Engineer: The target is a WXG100 family type VII secretion target from Pseudogracilibacillus auburnensis, and the binder is an antibody Fv.

Target: MDVIIDSKKLAEAKQIASNIETSIKRTEMYCGTLVSTVASSSWKGKSRDAFLSYIEIIEGYHKDLTSAVQLQTQALNNLERYINEFSKDNRVSRIRNL

Starting design: VH: QVQLVQSGAEVKKPGSSVKVSCKASGGTSSNPHFSWVRQAPGQGLEWMGWIIILNGITNYAQKFQGRVIITADESSNTAYMELNSLKSEDTAVYYCAKGSLGKTLRAYWDNRGVFDIWGQGTMVTVSS VL: DIVLTQTPLSLPVSLGDQASISCRSSQSPLDDDDNSYIHWYLQKPGQSPKLLIYKVSNRFSGVPDRFSGSGSGTDFTLKISRVEAEDLGVYFCSQTLEGLRTTFGAGTKLELK

The two are predicted to dock like this:
């Protein structure tokens, strides 16, 4: 069974990926704001240190999410490029989704 | 790499106000603090205050309390410093500055209050 | 108010000399993480300040190893082992205070004799 690539669905997928990237950046800004607020406060001691360690863990998850979304965006762009290259070659039959 | 780009030089009369802008661009920074520092001609550096751009919390040096208003536009990553009731002694170069040591929130925390990124400065001249 | 006192205010040197600049704080910059938050900046004529040393002794990226910082308690020192022409300018010490407030020393002008 051949896979048919829907250019409209591809465009929608790229838009969703863009929205996810924007959301990840916004969350990073909120984490930075929390750390900055703590840094400018009088909060001290082990509970503050524990809070900062928790934010550090969240930052690690955001880095993982950023990497995954970047790979997804690259895969979508690669798929679009393959579609364009194959549509320019009259001798090439349809290809499966990569 | 973050860059701080400030608005252009201004000439003001005594008793008026000035508003200087500082836009952060180029690269990513986790540090939402924008700090303002001024330097009168031939004089040293004088910290004025800071703002946390996302929530608008400010802290002003006591010398400027009541005359300085620091604001921000989160959507454009821009901070503003407004100085009211200008006098000739307010003639100075006004800098914005921020810290970006390291690329993590831990690194920002460990090196908090250090300014490794400075704007180009904005000359404000107050004369009759 | 917390005050940083820099000495000397003017330091005439010849190229190749060793230079030493003092910064004394009216209140210890030691924080609860056992670090002292004293920093050093160089401002060359017509330029913005540039970070040299942070938290007493850490050289910022790209700063030559002829620059070193030291000190403890309320007394801190910046040393230049061999002054070069590019080192001329005004040196400021700085302290991070409670609430991320900041204060600066008055500056030390390093200039040729």
């Amino acid at each position: 069974m051949d896979v048919i690539i829907d250019s409209k669905k591809l465009a929608e997928a790229k838009q969703i990926a863009s929205n996810i990237e924007t959301s990840i950046k916004r969350t990073e800004m909120y984490c930075g704001t929390l750390v900055s607020t703590v840094a400018s406060s009088s909060w001290k001691g082990k509970s503050r240190d524990a809070f900062l360690s928790y934010i550090e863990i969240i930052e690690g998850y955001h880095k993982d999410l950023t990497s995954a979304v970047q790979l997804q965006t690259q895969a979508l762009n690669n798929l679009e490029r393959y579609i364009n290259e194959f549509s320019k070659d009259n001798r090439v039959s349809r290809i499966r989704n990569l | 790499q973050v860059q701080l780009v400030q608005s252009g030089a201004e000439v003001k009369k005594p008793g008026s106000s000035v508003k200087v802008s500082c836009k952060a661009s180029g690269g990513t920074s986790s540090n939402p603090h924008f700090s303002w520092v001024r330097q009168a001609p031939g004089q040293g550096l004088e910290w004025m205050g800071w703002i946390i751009i996302l929530n608008g919390i400010t802290n002003y040096a006591q010398k400027f309390q009541g005359r300085v208003i620091i604001t921000a536009d989160e959507s454009s990553n821009t901070a503003y410093m407004e100085l009211n009731s200008l006098k000739s002694e307010d003639t100075a170069v006004y800098y914005c500055a921020k810290g970006s040591l390291g690329k993590t929130l831990r690194a920002y925390w460990d090196n908090r209050g250090v300014f490794d990124i400075w704007g180009q400065g904005t000359m404000v001249t107050v004369s009759s | 108010d917390i005050v940083l006192t820099q000495t000397p205010l003017s330091l005439p040197v010849s190229l190749g000399d060793q230079a030493s600049i003092s910064c004394r704080s009216s209140q210890s910059p030691l924080d609860d993480d056992d670090n002292s938050y004293i920093h050093w900046y160089l401002q060359k004529p017509g330029q913005s300040p540039k970070l040299l040393i942070y938290k007493v002794s850490n050289r910022f990226s790209g700063v030559p190893d002829r620059f070193s910082g030291s000190g403890s308690g309320t007394d801190f020192t910046l040393k230049i082992s061999r002054v070069e022409a590019e080192d001329l300018g005004v040196y400021f010490c700085s302290q991070t205070l409670e609430g991320l407030r900041t204060t600066f020393g008055a500056g030390t002008k390093l200039e040729l004799k």

Where is the site?

Analyst: It covers two helical stretches of the target, roughly E28 to S40 and R48 to K63, and the loop between them. All structures and binding effects here are computed, not measured. Numbering is sequential along each chain; binder residues carry VH or VL, and the rest are the target's.

Engineer: VH R112 sits near the like-charged R48, which forms a salt bridge with VL D32. Would I regret ordering VH R112->V + VL D32->V?

Analyst: Probably; predicted binding is far worse, with no reliable pose. Losing the salt bridge may outweigh any relief from repulsion.

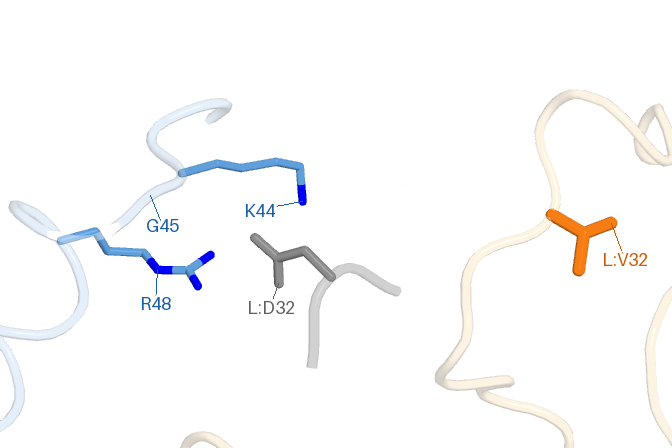
VL D32->V on the baseline's pose near target K44, G45 and R48, with the old side chain gray, the new orange and target residues blue. Each close-up shows one of several predicted models, with close polar atoms joined by dashes; the text goes by what most predictions agree on, which may be fewer bonds.

Engineer: VH S30 grazes G32, while VH W109 rests against V35, V38, A39, R48 and L52. Tighter or looser after VH S30->T + VH W109->H?

Analyst: Neither, really, in the prediction, so the baseline stays. Threonine reaches E28, and histidine keeps A39, R48 and L52 but loses both valines. The smaller ring may do enough, or gains nearby may compensate.

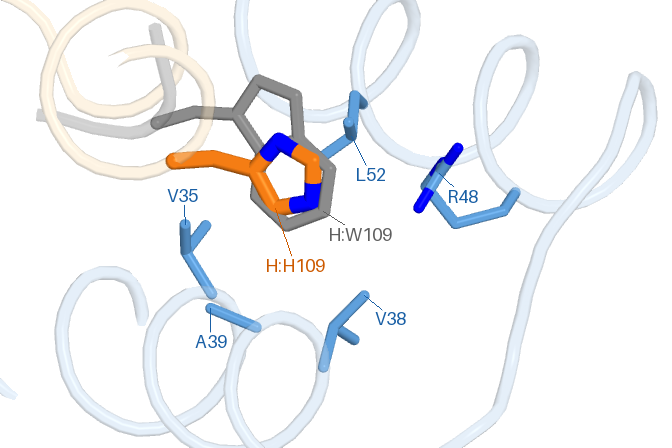
VH W109->H with target V35, V38, A39, R48 and L52.

Engineer: VH I52 lies against S36 and T37, and VL G99 brushes S40. Does VH I52->D + VL G99->S push affinity up or down?

Analyst: Down, as modelled. Aspartate hydrogen-bonds to T33 and S36, and serine to the S40 backbone, but VH N55 loses its hold on T33 and T37. The new bonds may not repay the cost of burying a charge.

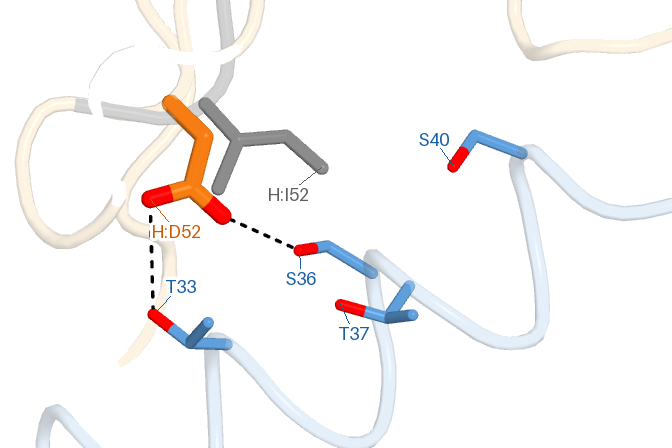
VH I52->D with target T33, S36, T37 and S40.

Engineer: VL D31 forms a salt bridge with K44, and VL L100 covers A39 and S40. Does VL D31->I + VL L100->S make a weaker binder?

Analyst: Yes, it is predicted to be far weaker, and no convincing arrangement emerges. Removing a charge pair and a nonpolar contact together probably undermines the light chain's grip.

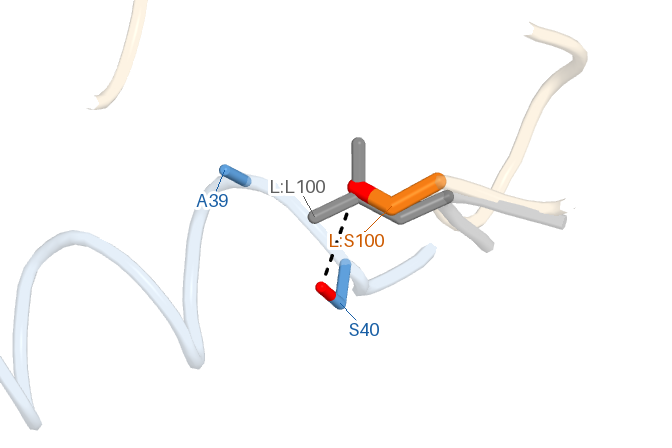
VL L100->S with target A39 and S40.

Engineer: VH T104 only skims E59 and K63, as VL E98 does S42. Is VH T104->L + VL E98->Y an order I'd regret?

Analyst: Probably; computed binding falls sharply, and the binder's placement is uncertain. Such faint original contacts don't explain the loss.

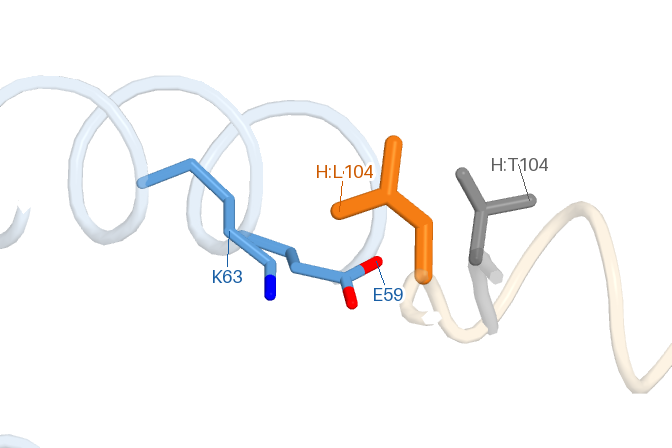
VH T104->L with target E59 and K63.

Engineer: In CDR-H3, VH L105 touches C31, G32, V35 and E59, with a backbone hydrogen bond to E59. VH Y108 meets V35 and hydrogen-bonds to S36. Tighter or looser with VH L105->W + VH Y108->L?

Analyst: Tighter, by prediction, and this becomes the baseline. Tryptophan keeps the backbone bond and contacts E28, C31, I55, I58, E59 and H62, while leucine covers G32 and V35. The broad ring plausibly helps by spanning both helices, though the two changes can't be credited separately.

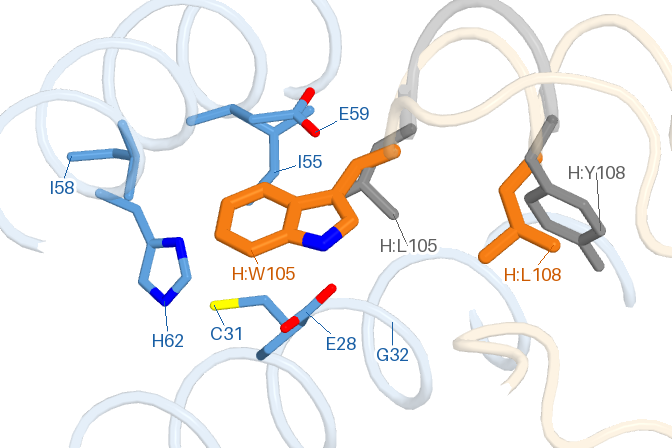
VH L105->W + VH Y108->L with target E28, C31, G32, I55, I58, E59 and H62.

Engineer: In this baseline, VH S30 grazes E28 and G32, and VL E98 has a salt bridge to K44. Which way does VH S30->P + VL E98->I move affinity?

Analyst: Neither direction, the prediction suggests, so the baseline holds. Proline and isoleucine make only glancing contacts. VL D31 takes over the bridge to K44, which may cushion the loss.

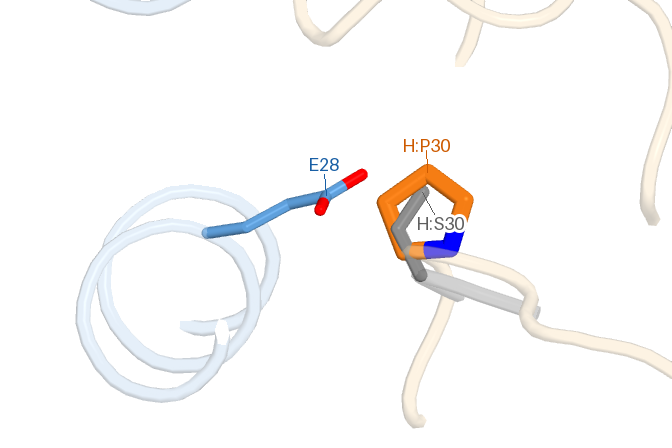
VH S30->P with target E28.

Engineer: VH R106 lies against E56 and forms a salt bridge with it. Would VH S30->T + VH R106->G weaken the binder?

Analyst: Yes, weaker binding is expected. Threonine meets E28 again, but glycine merely brushes E59. Since the same threonine appears in an earlier neutral design, I suspect the missing salt bridge or a floppier loop.

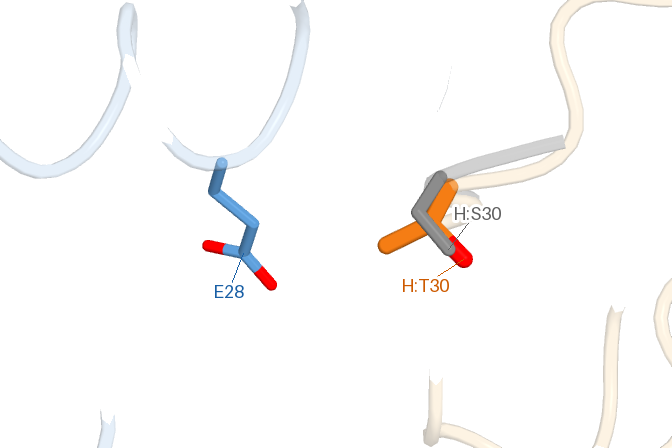
VH S30->T with target E28.

Engineer: VH I57 hardly reaches T37, and VL G99 hardly reaches S40. Would I be sorry to order VH I57->K + VL G99->N?

Analyst: No, predicted binding improves, and both changes join the baseline. Lysine has no lasting target contact, and asparagine only skims S40, S41 and S42. Elsewhere, VH R106 gains L52 and VL D31 pairs with K44. The benefit may be indirect; the changed residues' own contacts don't explain it.

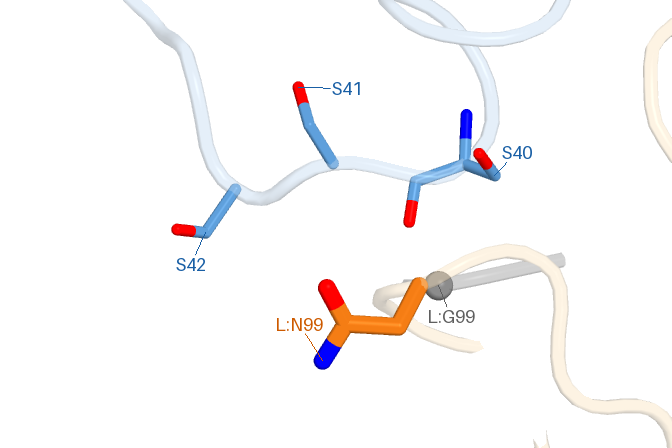
VL G99->N with target S40, S41 and S42.

Engineer: VH W105 spans the helices, and VH R106 holds L52 and E56. Is binding tighter or looser after VH W105->L + VH R106->I?

Analyst: Far looser, as computed. Leucine keeps the backbone bond but gives up E28, I58 and H62. Isoleucine touches E56 without pairing with its charge. Both losses probably matter.

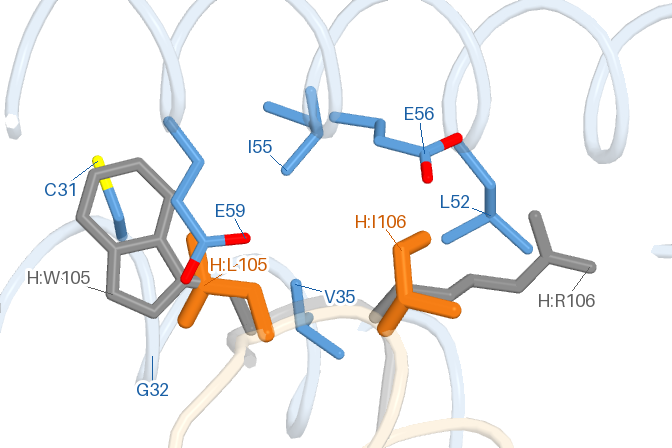
VH W105->L + VH R106->I with target C31, G32, V35, L52, I55, E56 and E59.

Engineer: VH P32 sits against G32, T33 and S36, and VH L108 against G32 and V35. In your view, does VH P32->T + VH L108->N raise or lower affinity?

Analyst: It lowers predicted affinity greatly, leaving no trustworthy pose. Glycine exposes a flat patch of target helix that likely suits nonpolar partners, and proline may also stiffen CDR-H1.

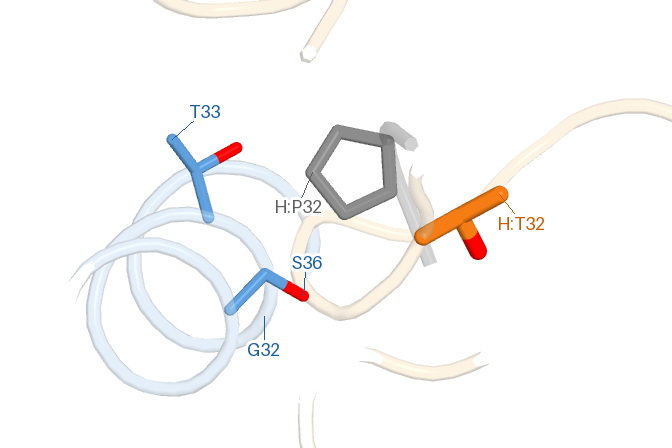
VH P32->T on the baseline's pose, with target G32, T33 and S36.

Engineer: VH L54 contacts M29, Y30 and T33, while VH R112 now touches A39. Can you tell me if VH L54->P + VH R112->H weakens binding?

Analyst: Yes, modelled binding is weaker. Histidine keeps A39, but proline loses Y30; VH P32 also lets go of T33, and VH R106 of L52. Proline's constrained backbone might disturb CDR-H2, though histidine could share the blame.

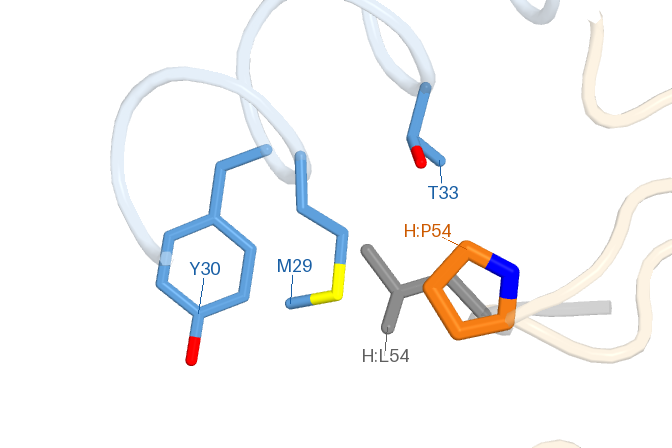
VH L54->P with target M29, Y30 and T33.

Engineer: VH W105 has E28 and E59 among its neighbours, and VL L100 rests on S40. Would ordering VH W105->D + VL L100->I be cause for regret?

Analyst: Probably; expected binding is much worse, with no dependable placement. The likelier cause is aspartate, which would strip away the ring's packing and put a negative charge near two glutamates.

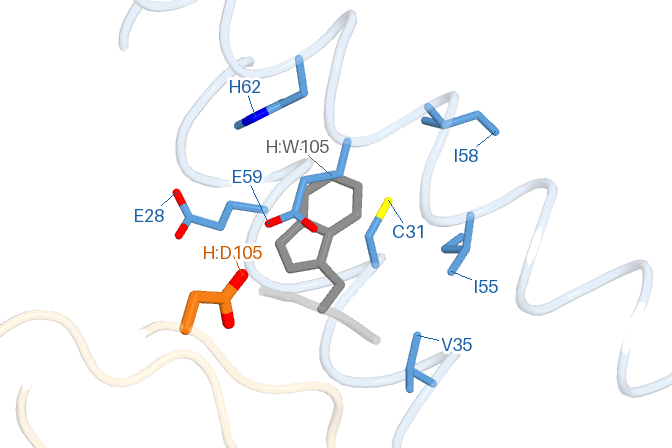
VH W105->D on the baseline's pose, with target E28, C31, V35, I55, I58, E59 and H62.

Engineer: VH L54 still covers M29, Y30 and T33, and VH W109 covers V38, A39, R48 and L52. Tighter or looser following VH L54->G + VH W109->Y?

Analyst: Tighter in the prediction, making this the baseline. Tyrosine keeps those neighbours and adds a hydrogen bond to R48. Glycine only grazes T33, but VH I52 gains S36 and VH N55 gains T33. The new bond, a more closely seated CDR-H2, or both could be responsible.

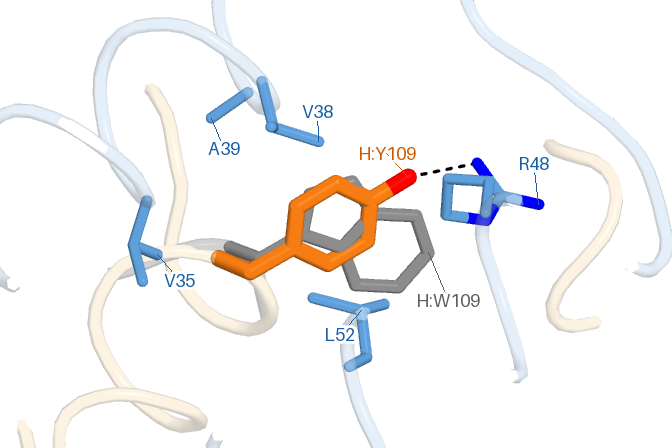
VH W109->Y with target V35, V38, A39, R48 and L52.

Engineer: R48 now has a hydrogen bond from VH Y109 and a salt bridge from VL D32. Does VH Y109->Q + VL D32->N send affinity up or down?

Analyst: Far down, by computation, and the pose is unresolved. Neutral amides supply neither a ring nor a negative charge, so R48 probably loses both kinds of support.

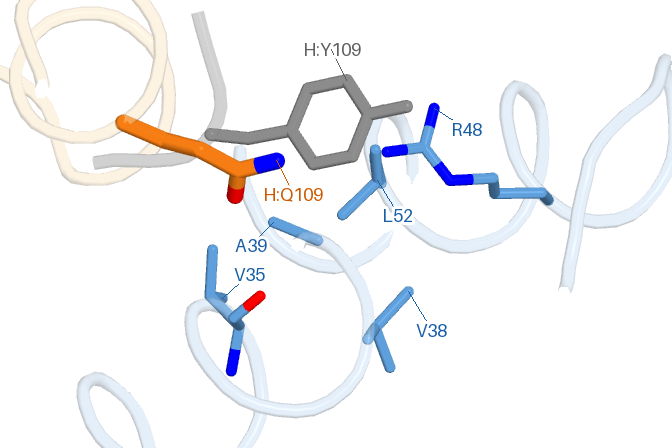
VH Y109->Q with target V35, V38, A39, R48 and L52.

Engineer: VH Y109 nestles among V38, A39, R48 and L52, while VL E98 just brushes S42. I wonder whether VH Y109->K + VL E98->Y makes a weaker binder.

Analyst: Yes, far weaker as predicted, with no credible pose. Lysine would put a positive charge beside R48. However, VL E98->Y also appears in another design that fares badly, so it may contribute.

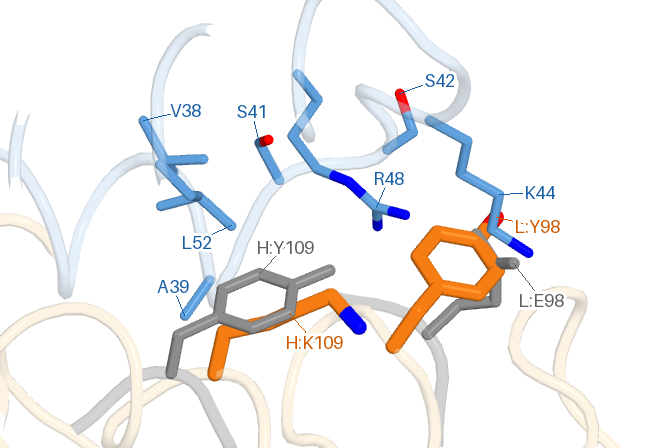
VH Y109->K + VL E98->Y with target V38, A39, S41, S42, K44, R48 and L52.

Engineer: Which design comes out best?

Analyst: The one carrying VH L54->G + VH I57->K + VH L105->W + VH Y108->L + VH W109->Y + VL G99->N. Its predicted binding is far better than the starting design's, with moderate confidence in the interface.

Final design: VH: QVQLVQSGAEVKKPGSSVKVSCKASGGTSSNPHFSWVRQAPGQGLEWMGWIIIGNGKTNYAQKFQGRVIITADESSNTAYMELNSLKSEDTAVYYCAKGSLGKTWRALYDNRGVFDIWGQGTMVTVSS VL: DIVLTQTPLSLPVSLGDQASISCRSSQSPLDDDDNSYIHWYLQKPGQSPKLLIYKVSNRFSGVPDRFSGSGSGTDFTLKISRVEAEDLGVYFCSQTLENLRTTFGAGTKLELK

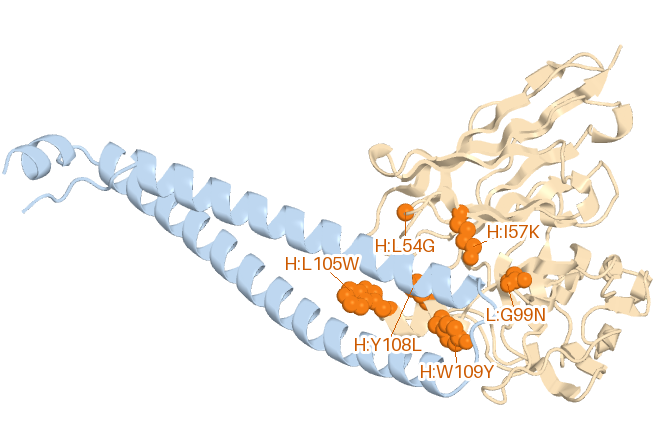
The whole final complex, with the target pale blue, the binder pale orange and side chains that differ from the start as orange spheres.

Engineer: What does this target want from a binder?

Analyst: Changes come in pairs, so individual roles are inferred. The predictions favor an interface centred on CDR-H3: a large aromatic at VH 105 between the helices, arginine at VH 106 for E56, leucine at VH 108 over G32, and a ring at VH 109, preferably tyrosine, against R48.

Around that, they favor acidic VL D31 and VL D32 facing K44 and R48, and nonpolar packing from VH P32, VH I52 and VL L100. VH 54 needs no bulk. They disfavor aspartate at VH 52 or VH 105, proline at VH 54, glutamine or lysine at VH 109, tyrosine at VL 98, and giving up the salt bridges to E56 and R48.